User: Which surface does this minibinder cover on its target, the anti-sigma-factor antagonist from Rhodospirillales?

Target: MECTSQAIGGDLIFTLSGRMTFKDHKQFRNVLQDVSKNVYQRAIFDLNRLEFIDSFGVGMLLIVKDAAETRSKSVVLRKPQGQVEHMVQIAKLAKLFTVE

Starting binder: MSERSRRKIERSVARSREALAAAIQENGGGPELTPELKERVGAILYRAADDVEEALRGETGPDVDFLLRMARALRKAVRDIKAQ

Backbone model:
């Protein structure tokens, strides 16, 4: 998984690409640290170039969502495609995430 | 994390992925999950959390701590679904 971040206005935007699985947990700890410590209104996860996510990838996003909401910030998932869209759709229908 | 534990988690990931894909297909693109599918999704997530905790029993380290936190987040998601 590749992840880059950028702050634009009140949005902290994480752009994800490749495959997001439980094997990426070390890298995702850095994302969690950013969400827990940086200044923003919304944490945006741009999934447009993400090719794959598994149930533990969803679990890692849930950790980040909980951390942001503890600070009264929101998390938005943006533009899931293909297989990722299928996984995100269940989470959206279960009302676990806001999806744009 | 030990290699044996990693393999156990990988197998759990594959099972959870297949079960969730089946649940998506059963929903047929509908705008909301039925109560039955919500319960199935909850069971799949709860089982994934159980599998992680079992695979990591007795292990320590920052990798283990993060994955156990993930298991707790999955269980919280199940409670949130049930509270709907």
């Amino acid at each position: 998984m590749e992840c880059t971040s950028q702050a634009i206005g009140g949005d902290l935007i994480f752009t994800l690409s490749g495959r997001m699985t439980f094997k990426d947990h070390k890298q995702f700890r850095n994302v969690l640290q950013d969400v827990s410590k940086n200044v923003y209104q919304r944490a945006i996860f741009d999934l447009n170039r993400l090719e794959f996510i598994d149930s533990f990838g969803v679990g890692m996003l849930l950790i980040v969502k909980d951390a942001a909401e503890t600070r009264s910030k929101s998390v938005v998932l943006r533009k899931p495609q293909g297989q990722v869209e299928h996984m995100v759709q269940i989470a959206k229908l279960a009302k676990l995430f806001t999806v744009e | 994390m030990s290699e044996r534990s990693r393999r156990k988690i990988e197998r759990s990931v594959a099972r959870s992925r297949e079960a969730l894909a089946a649940a998506i297909q059963e929903n047929g693109g509908g705008p909301e999950l039925t109560p039955e599918l919500k319960e199935r999704v909850g069971a799949i997530l709860y089982r994934a959390a159980d599998d992680v905790e079992e695979a990591l029993r007795g292990e320590t380290g920052p990798d283990v701590d993060f994955l156990l936190r993930m298991a707790r987040a999955l269980r919280k998601a199940v409670r949130d679904i049930k509270a709907q």

Expert: It covers a largely nonpolar face made of target helices. The binder's first helix runs past target F22, F56 and I90. Its third helix lies along target H25, F28, R29, M60 and I63, continuing toward D66 and L96. Every structure and binding outcome here is computed, not measured.

User: What happens with G30I, R69L and L74A in the binder?

Expert: That candidate ranks lower than the starting design, which remains the current lead. Binder G30, in a loop, only grazes target L93. On the third helix, R69 rests against target I63, and L74 lies at the edge of target S55, G59 and L62. Replacing glycine may strain the loop, and shrinking leucine may leave a gap, but the candidate has no reliable placement on the target to check either idea.

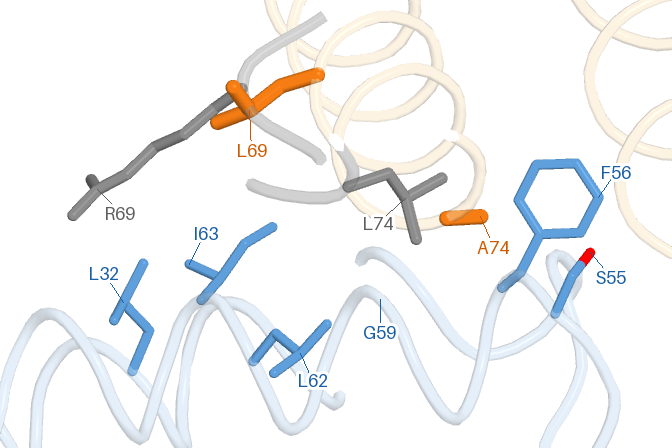
R69L and L74A near target S55, G59, L62 and I63, with old side chains gray, new ones orange and target residues blue. These views use one predicted model apiece and draw its polar contacts as dashes; only those that persist from model to model count as bonds in the text.

User: And F66S, M70E and I81K?

Expert: These rank lower, with no dependable binding arrangement predicted. All three sit on the binder's third helix. F66 nestles among target H25, F28, R29, M60 and I63, M70 covers target F56, G59 and I63, and I81 meets target A94 and L96. Polar or charged replacements probably suit these greasy surfaces poorly, though their separate effects are unknown.

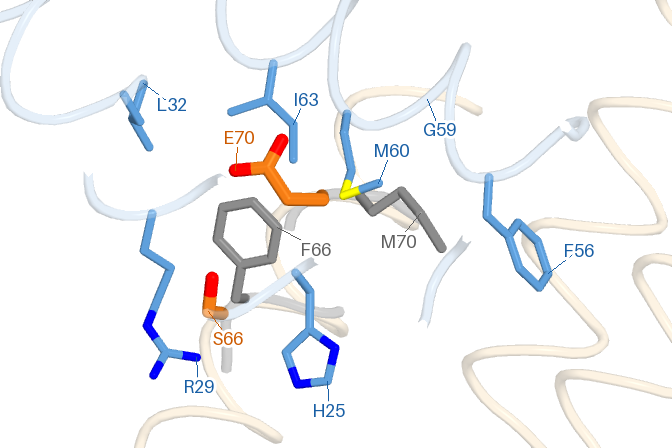
M70E and F66S laid onto the earlier design's pose, near target H25, F56, M60 and I63.

User: How about R6W, E10D and I81Y?

Expert: The candidate ranks lower. In the current lead, first-helix R6 and E10 both lean on target F22, while I81 sits by target A94 and L96. The large rings might be hard to accommodate, but the modelled complex is too uncertain to say.

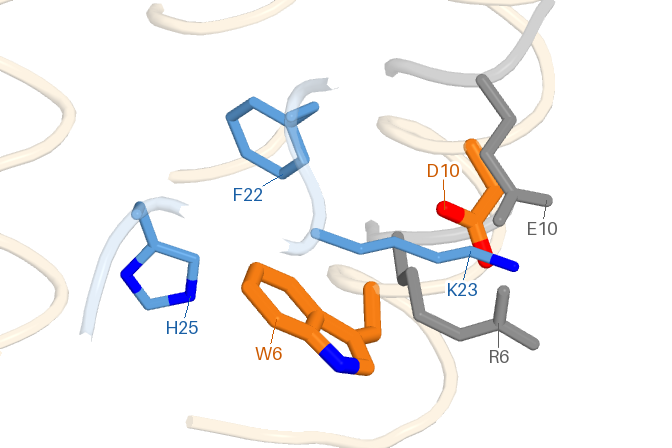
R6W and E10D beside target F22, K23 and H25.

User: What do R15I and K76R do?

Expert: They leave the ranking about level, so neither is kept. Binder position 15, on the first helix, has no consistent target contact in either form. On the third helix, K76 touches target D66, and arginine turns that into a salt bridge, a pairing of opposite charges. Elsewhere, binder L45 gains contact with target S55, while binder Q84 stops resting against target K95.

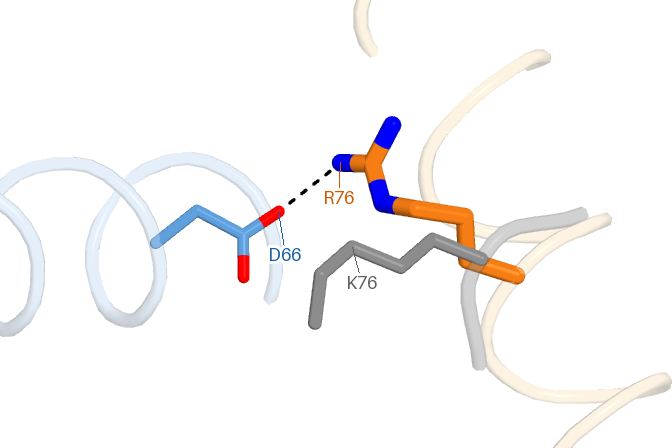
K76R next to target D66.

User: How does R17L with F66W fare?

Expert: It ranks about the same, and the current lead stays. On the binder's first helix, position 17 trades target F52 for M87. Tryptophan at binder 66 keeps the phenylalanine's neighbors and also reaches target L32, while binder D63 picks up target F22. The site seems to have room for a larger aromatic ring, without an evident benefit.

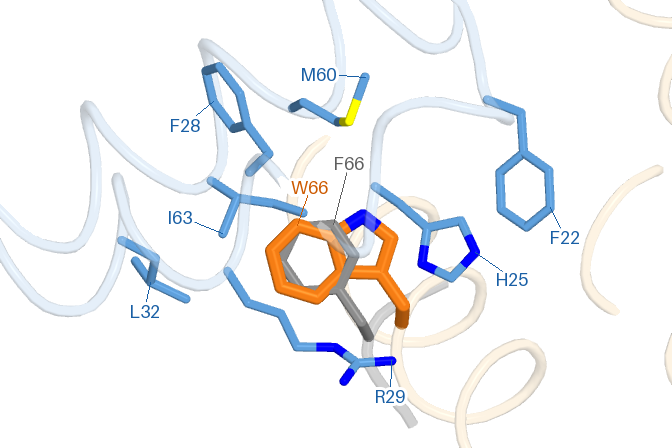
F66W among target H25, F28, R29, L32, M60 and I63.

User: What about R17V, D63Q and F66L?

Expert: Together they rank lower, and the binder's position becomes uncertain. Valine shortens the binder side chain that reaches target F52. Glutamine removes the charge that third-helix D63 pairs with target R29. Leucine keeps binder 66 nonpolar but may fill its site less well than a broad ring. Any of these could contribute.

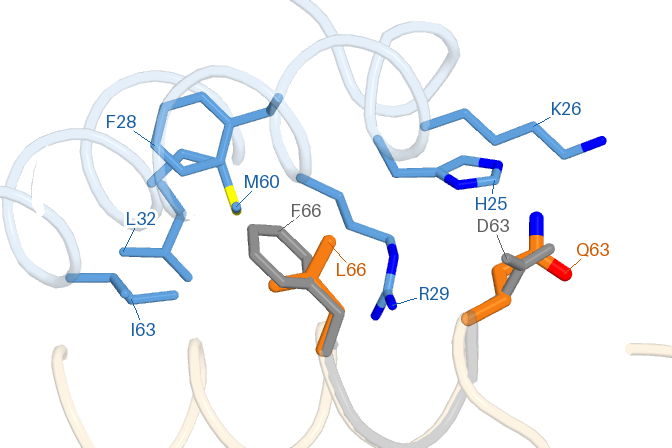
F66L and D63Q near target H25, F28, R29, M60 and I63.

User: And I9V with D63E?

Expert: This pair ranks lower. Binder I9, on the first helix, touches target F22 and F56, and valine is one carbon smaller. Binder D63 meets target H25 and R29, and glutamate keeps its charge on a longer arm. Both changes are chemically mild, and with no trustworthy complex, the contacts do not explain the drop.

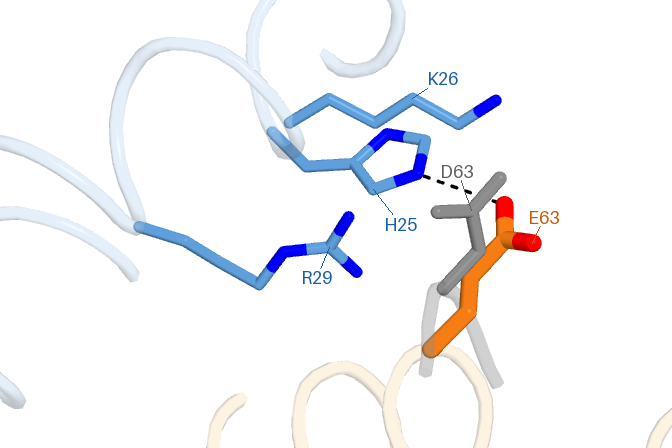
D63E beside target H25, K26 and R29.

User: What comes of E18R and K76R?

Expert: The ranking hardly moves, and neither change is carried forward. Binder 18, on the first helix, has no steady partner on the target before or after. Binder R76 again forms a salt bridge with target D66, so that pairing is reproducible but apparently not enough to lift the design.

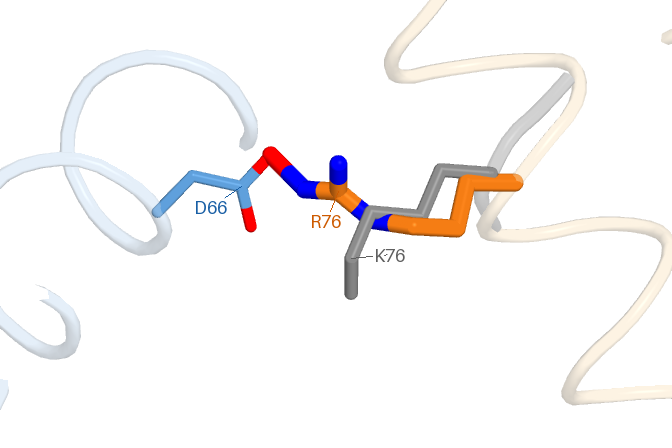
K76R with target D66.

User: How do E10D and P31V compare?

Expert: They rank alongside the current lead, which is retained. The shorter aspartate at binder 10 only brushes target F22 and K23, where glutamate rests on F22. In the binder's loop, P31 skims target L93, whereas valine settles against target Q89. Binder R17 also comes near the like-charged target R19. Since E10D is tolerated here, its earlier companions R6W and I81Y look the likelier causes of that decline.

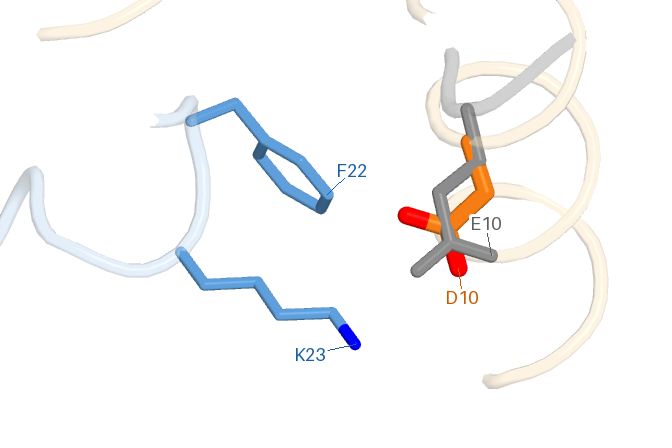
E10D near target F22 and K23.

User: What is the result of L67R and D80E?

Expert: A lower rank. Both are on the binder's third helix, where L67 lies against target H25 and D80 just reaches target L96. Arginine may be unwelcome where a compact nonpolar side chain sits, but no convincing complex emerges, and D80E could share the blame.

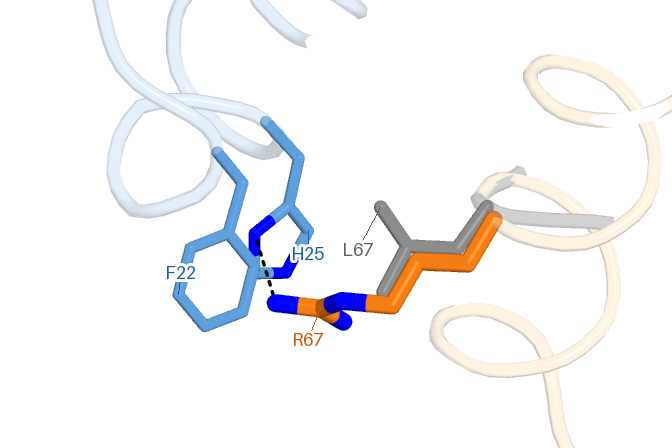
L67R near target F22 and H25.

User: And D63G, A73L and D80K?

Expert: This candidate holds roughly even and is not adopted. Glycine at binder 63 gives up the contact with target H25 and the salt bridge to R29. Further along that helix, A73 touches target L62, while leucine reaches target I63 and D66 instead. Binder K80 brings a positive charge close to target K65. Gains and losses may cancel, but the D63 salt bridge looks dispensable here, so its loss is a weak explanation for the drop seen with D63Q.

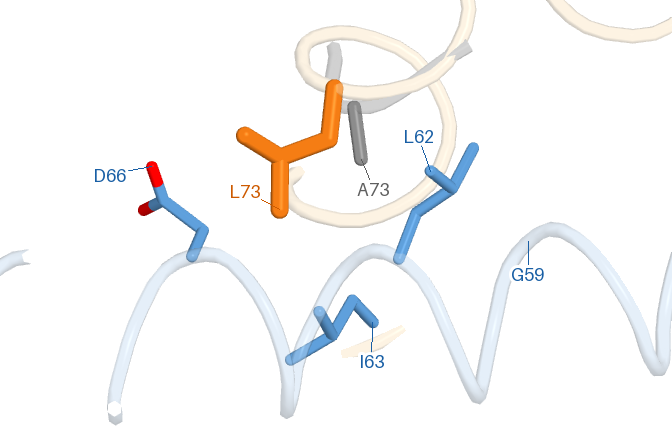
A73L among target G59, L62, I63 and D66.

User: What about L20R and M70F?

Expert: They rank far lower, without a credible placement on the target. Binder L20, on the first helix, contacts target I90, and arginine puts a charge at that nonpolar spot. Binder M70 lies over target G59, between F56 and I63, where a rigid ring may fit worse than flexible methionine. The two effects cannot be separated.

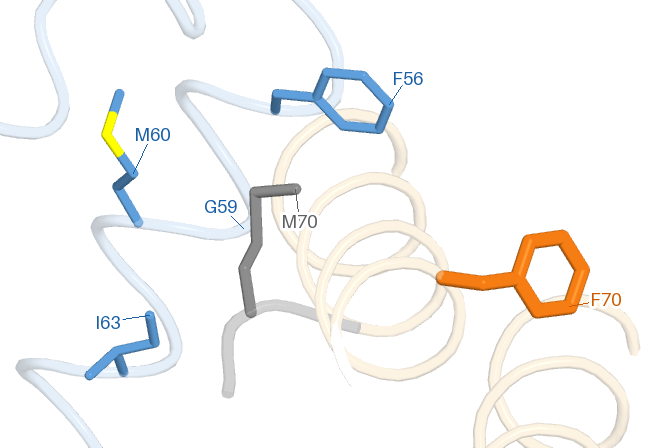
M70F laid onto the earlier design's pose, near target F56, G59, M60 and I63.

User: How does R6Y with A73D do?

Expert: Lower than the current lead is where it ranks. Tyrosine replaces the binder arginine beside target F22, and aspartate replaces the alanine against target L62. A negative charge facing leucine, near the acidic target D66, is plausibly costly. That remains an inference, since the complex is poorly defined and the other candidate with an aromatic at binder 6 also falls.

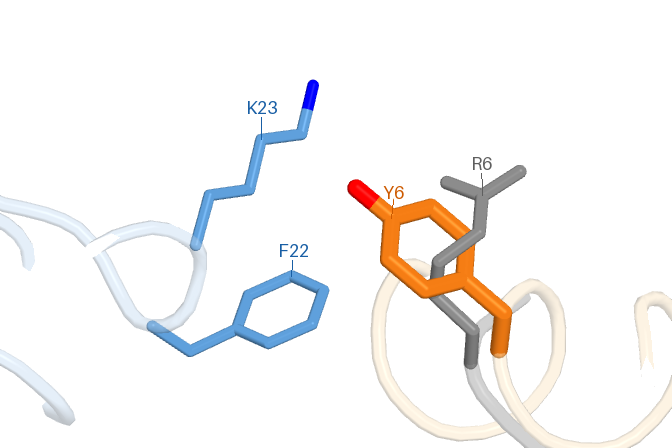
R6Y beside target F22 and K23.

User: And F66H, L67I and R69K?

Expert: The candidate ranks far lower and has no reliable predicted arrangement. Histidine puts a smaller, more polar ring at binder 66, beside target F28 and M60. Isoleucine alters the shape facing target H25, and lysine shortens the side chain on target I63. With serine, leucine and histidine all in declining candidates and tryptophan tolerated, binder 66 seems to prefer a large nonpolar ring, though none is tested alone.

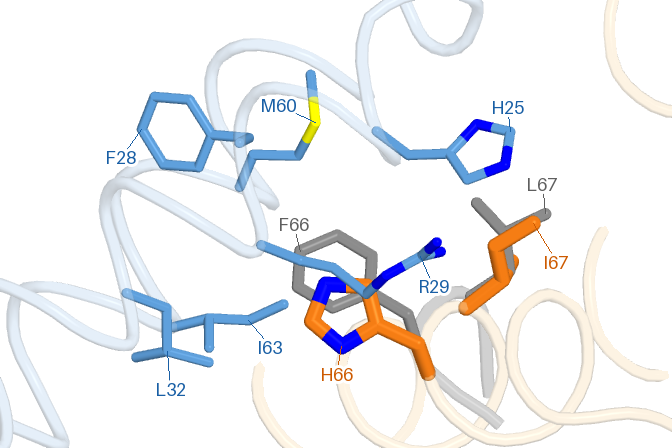
F66H and L67I laid onto the earlier design's pose, near target H25, F28, R29, M60 and I63.

User: What happens with N27L, G30A and K76R?

Expert: This candidate ranks far higher and becomes the current lead, carrying all three changes forward. Binder N27, near the end of the first helix, only grazes target L93, whereas leucine sits against target I90. Binder A30 has no steady target contact, and R76 both touches target D66 and forms the salt bridge. Binder R6 loses its contact with target F22. Because K76R appears in level candidates too, the new nonpolar contact at 27 is an appealing explanation, but G30A or the combination may matter.

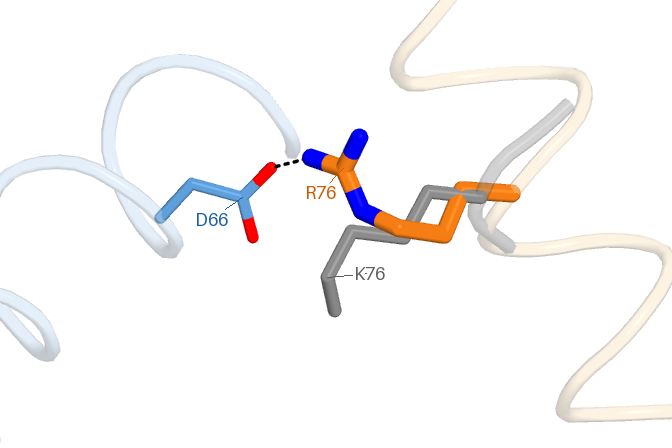
K76R alongside target D66.

User: How about L27D, V52M and L67E?

Expert: Against the new current lead they rank far lower, so they are dropped. Aspartate puts a charge where binder L27 meets target I90, and glutamate does so where binder L67 now touches target F22 and H25. Methionine lengthens second-helix V52, which faces target F56. No dependable complex results, and charging two nonpolar contacts is a likely, unproven reason.

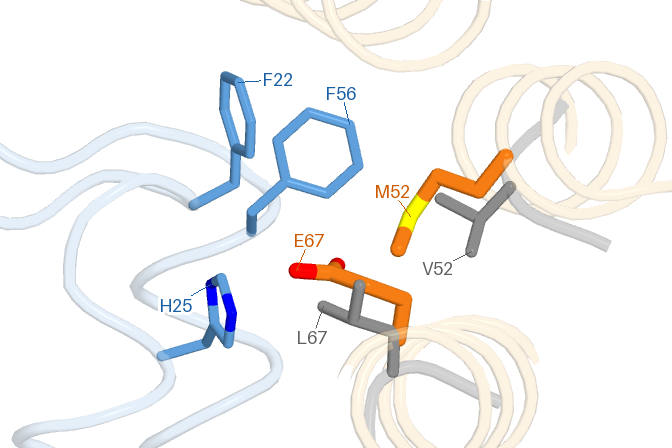
L67E and V52M near target F22, H25 and F56.

User: And S16L with P62E?

Expert: The pair ranks far higher, and both changes join the current lead. On the binder's first helix, S16 hydrogen-bonds to target S55, while leucine only brushes target F56. At the start of the third helix, P62 just reaches target R29, whereas glutamate forms a salt bridge and a backbone hydrogen bond with it. The whole binder also shifts: its L20 gains target G59, and its I24 gains target S55 and V58. Binder I9 leaves target F22 and F56, and binder E10 leaves F22. The gain may come from the charge pair, the new seating or both, so neither change earns sole credit.

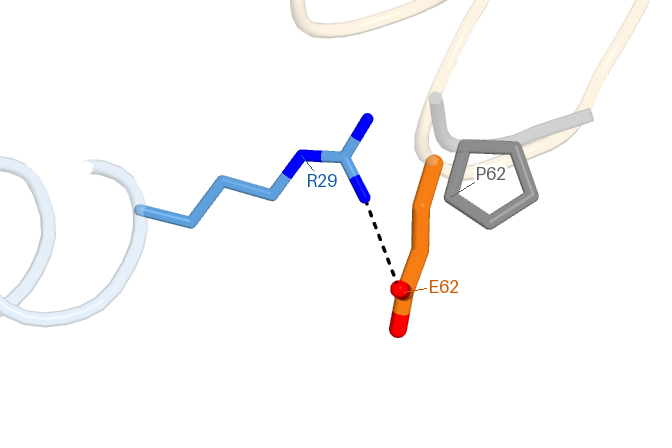
P62E next to target R29.

User: Which design comes out best overall?

Expert: The one carrying S16L, N27L, G30A, P62E and K76R. It ranks far higher than the start, and its interface is predicted with confidence.

Final binder: MSERSRRKIERSVARLREALAAAIQELGGAPELTPELKERVGAILYRAADDVEEALRGETGEDVDFLLRMARALRRAVRDIKAQ

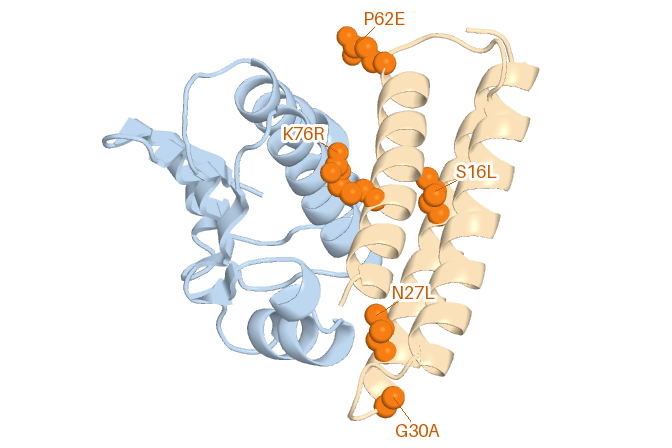
The whole final complex, with the target pale blue, the binder pale orange and side chains that differ from the start as orange spheres.

User: So what does this target want from a binder?

Expert: The predictions favor a nonpolar center with complementary charges around it. In the center, they favor a large aromatic at binder 66, against target H25, F28, M60 and I63, and methionine at binder 70, over target F56 and G59. Binder 73 and 77, both alanine, meet target L62. On the first helix, aliphatic side chains at binder 20, 24 and 27 cover target S55, V58, G59, M87, I90 and A91, while backbone hydrogen bonds tie that helix's end and the following loop to target I90 and K92.

At the rim, the best model has acidic residues at binder 62 and 63 for target R29, arginines at binder 72 and 76 for target D66, and aspartate at binder 80 for target K65. An added salt bridge does not guarantee a higher rank, however.

The predictions discourage charges at binder 20, 27, 67, 70 and 73, smaller or polar side chains at 66, and a rigid ring at 70. Each warning comes from changes made in combination, so it is a guide rather than a proven rule for that position.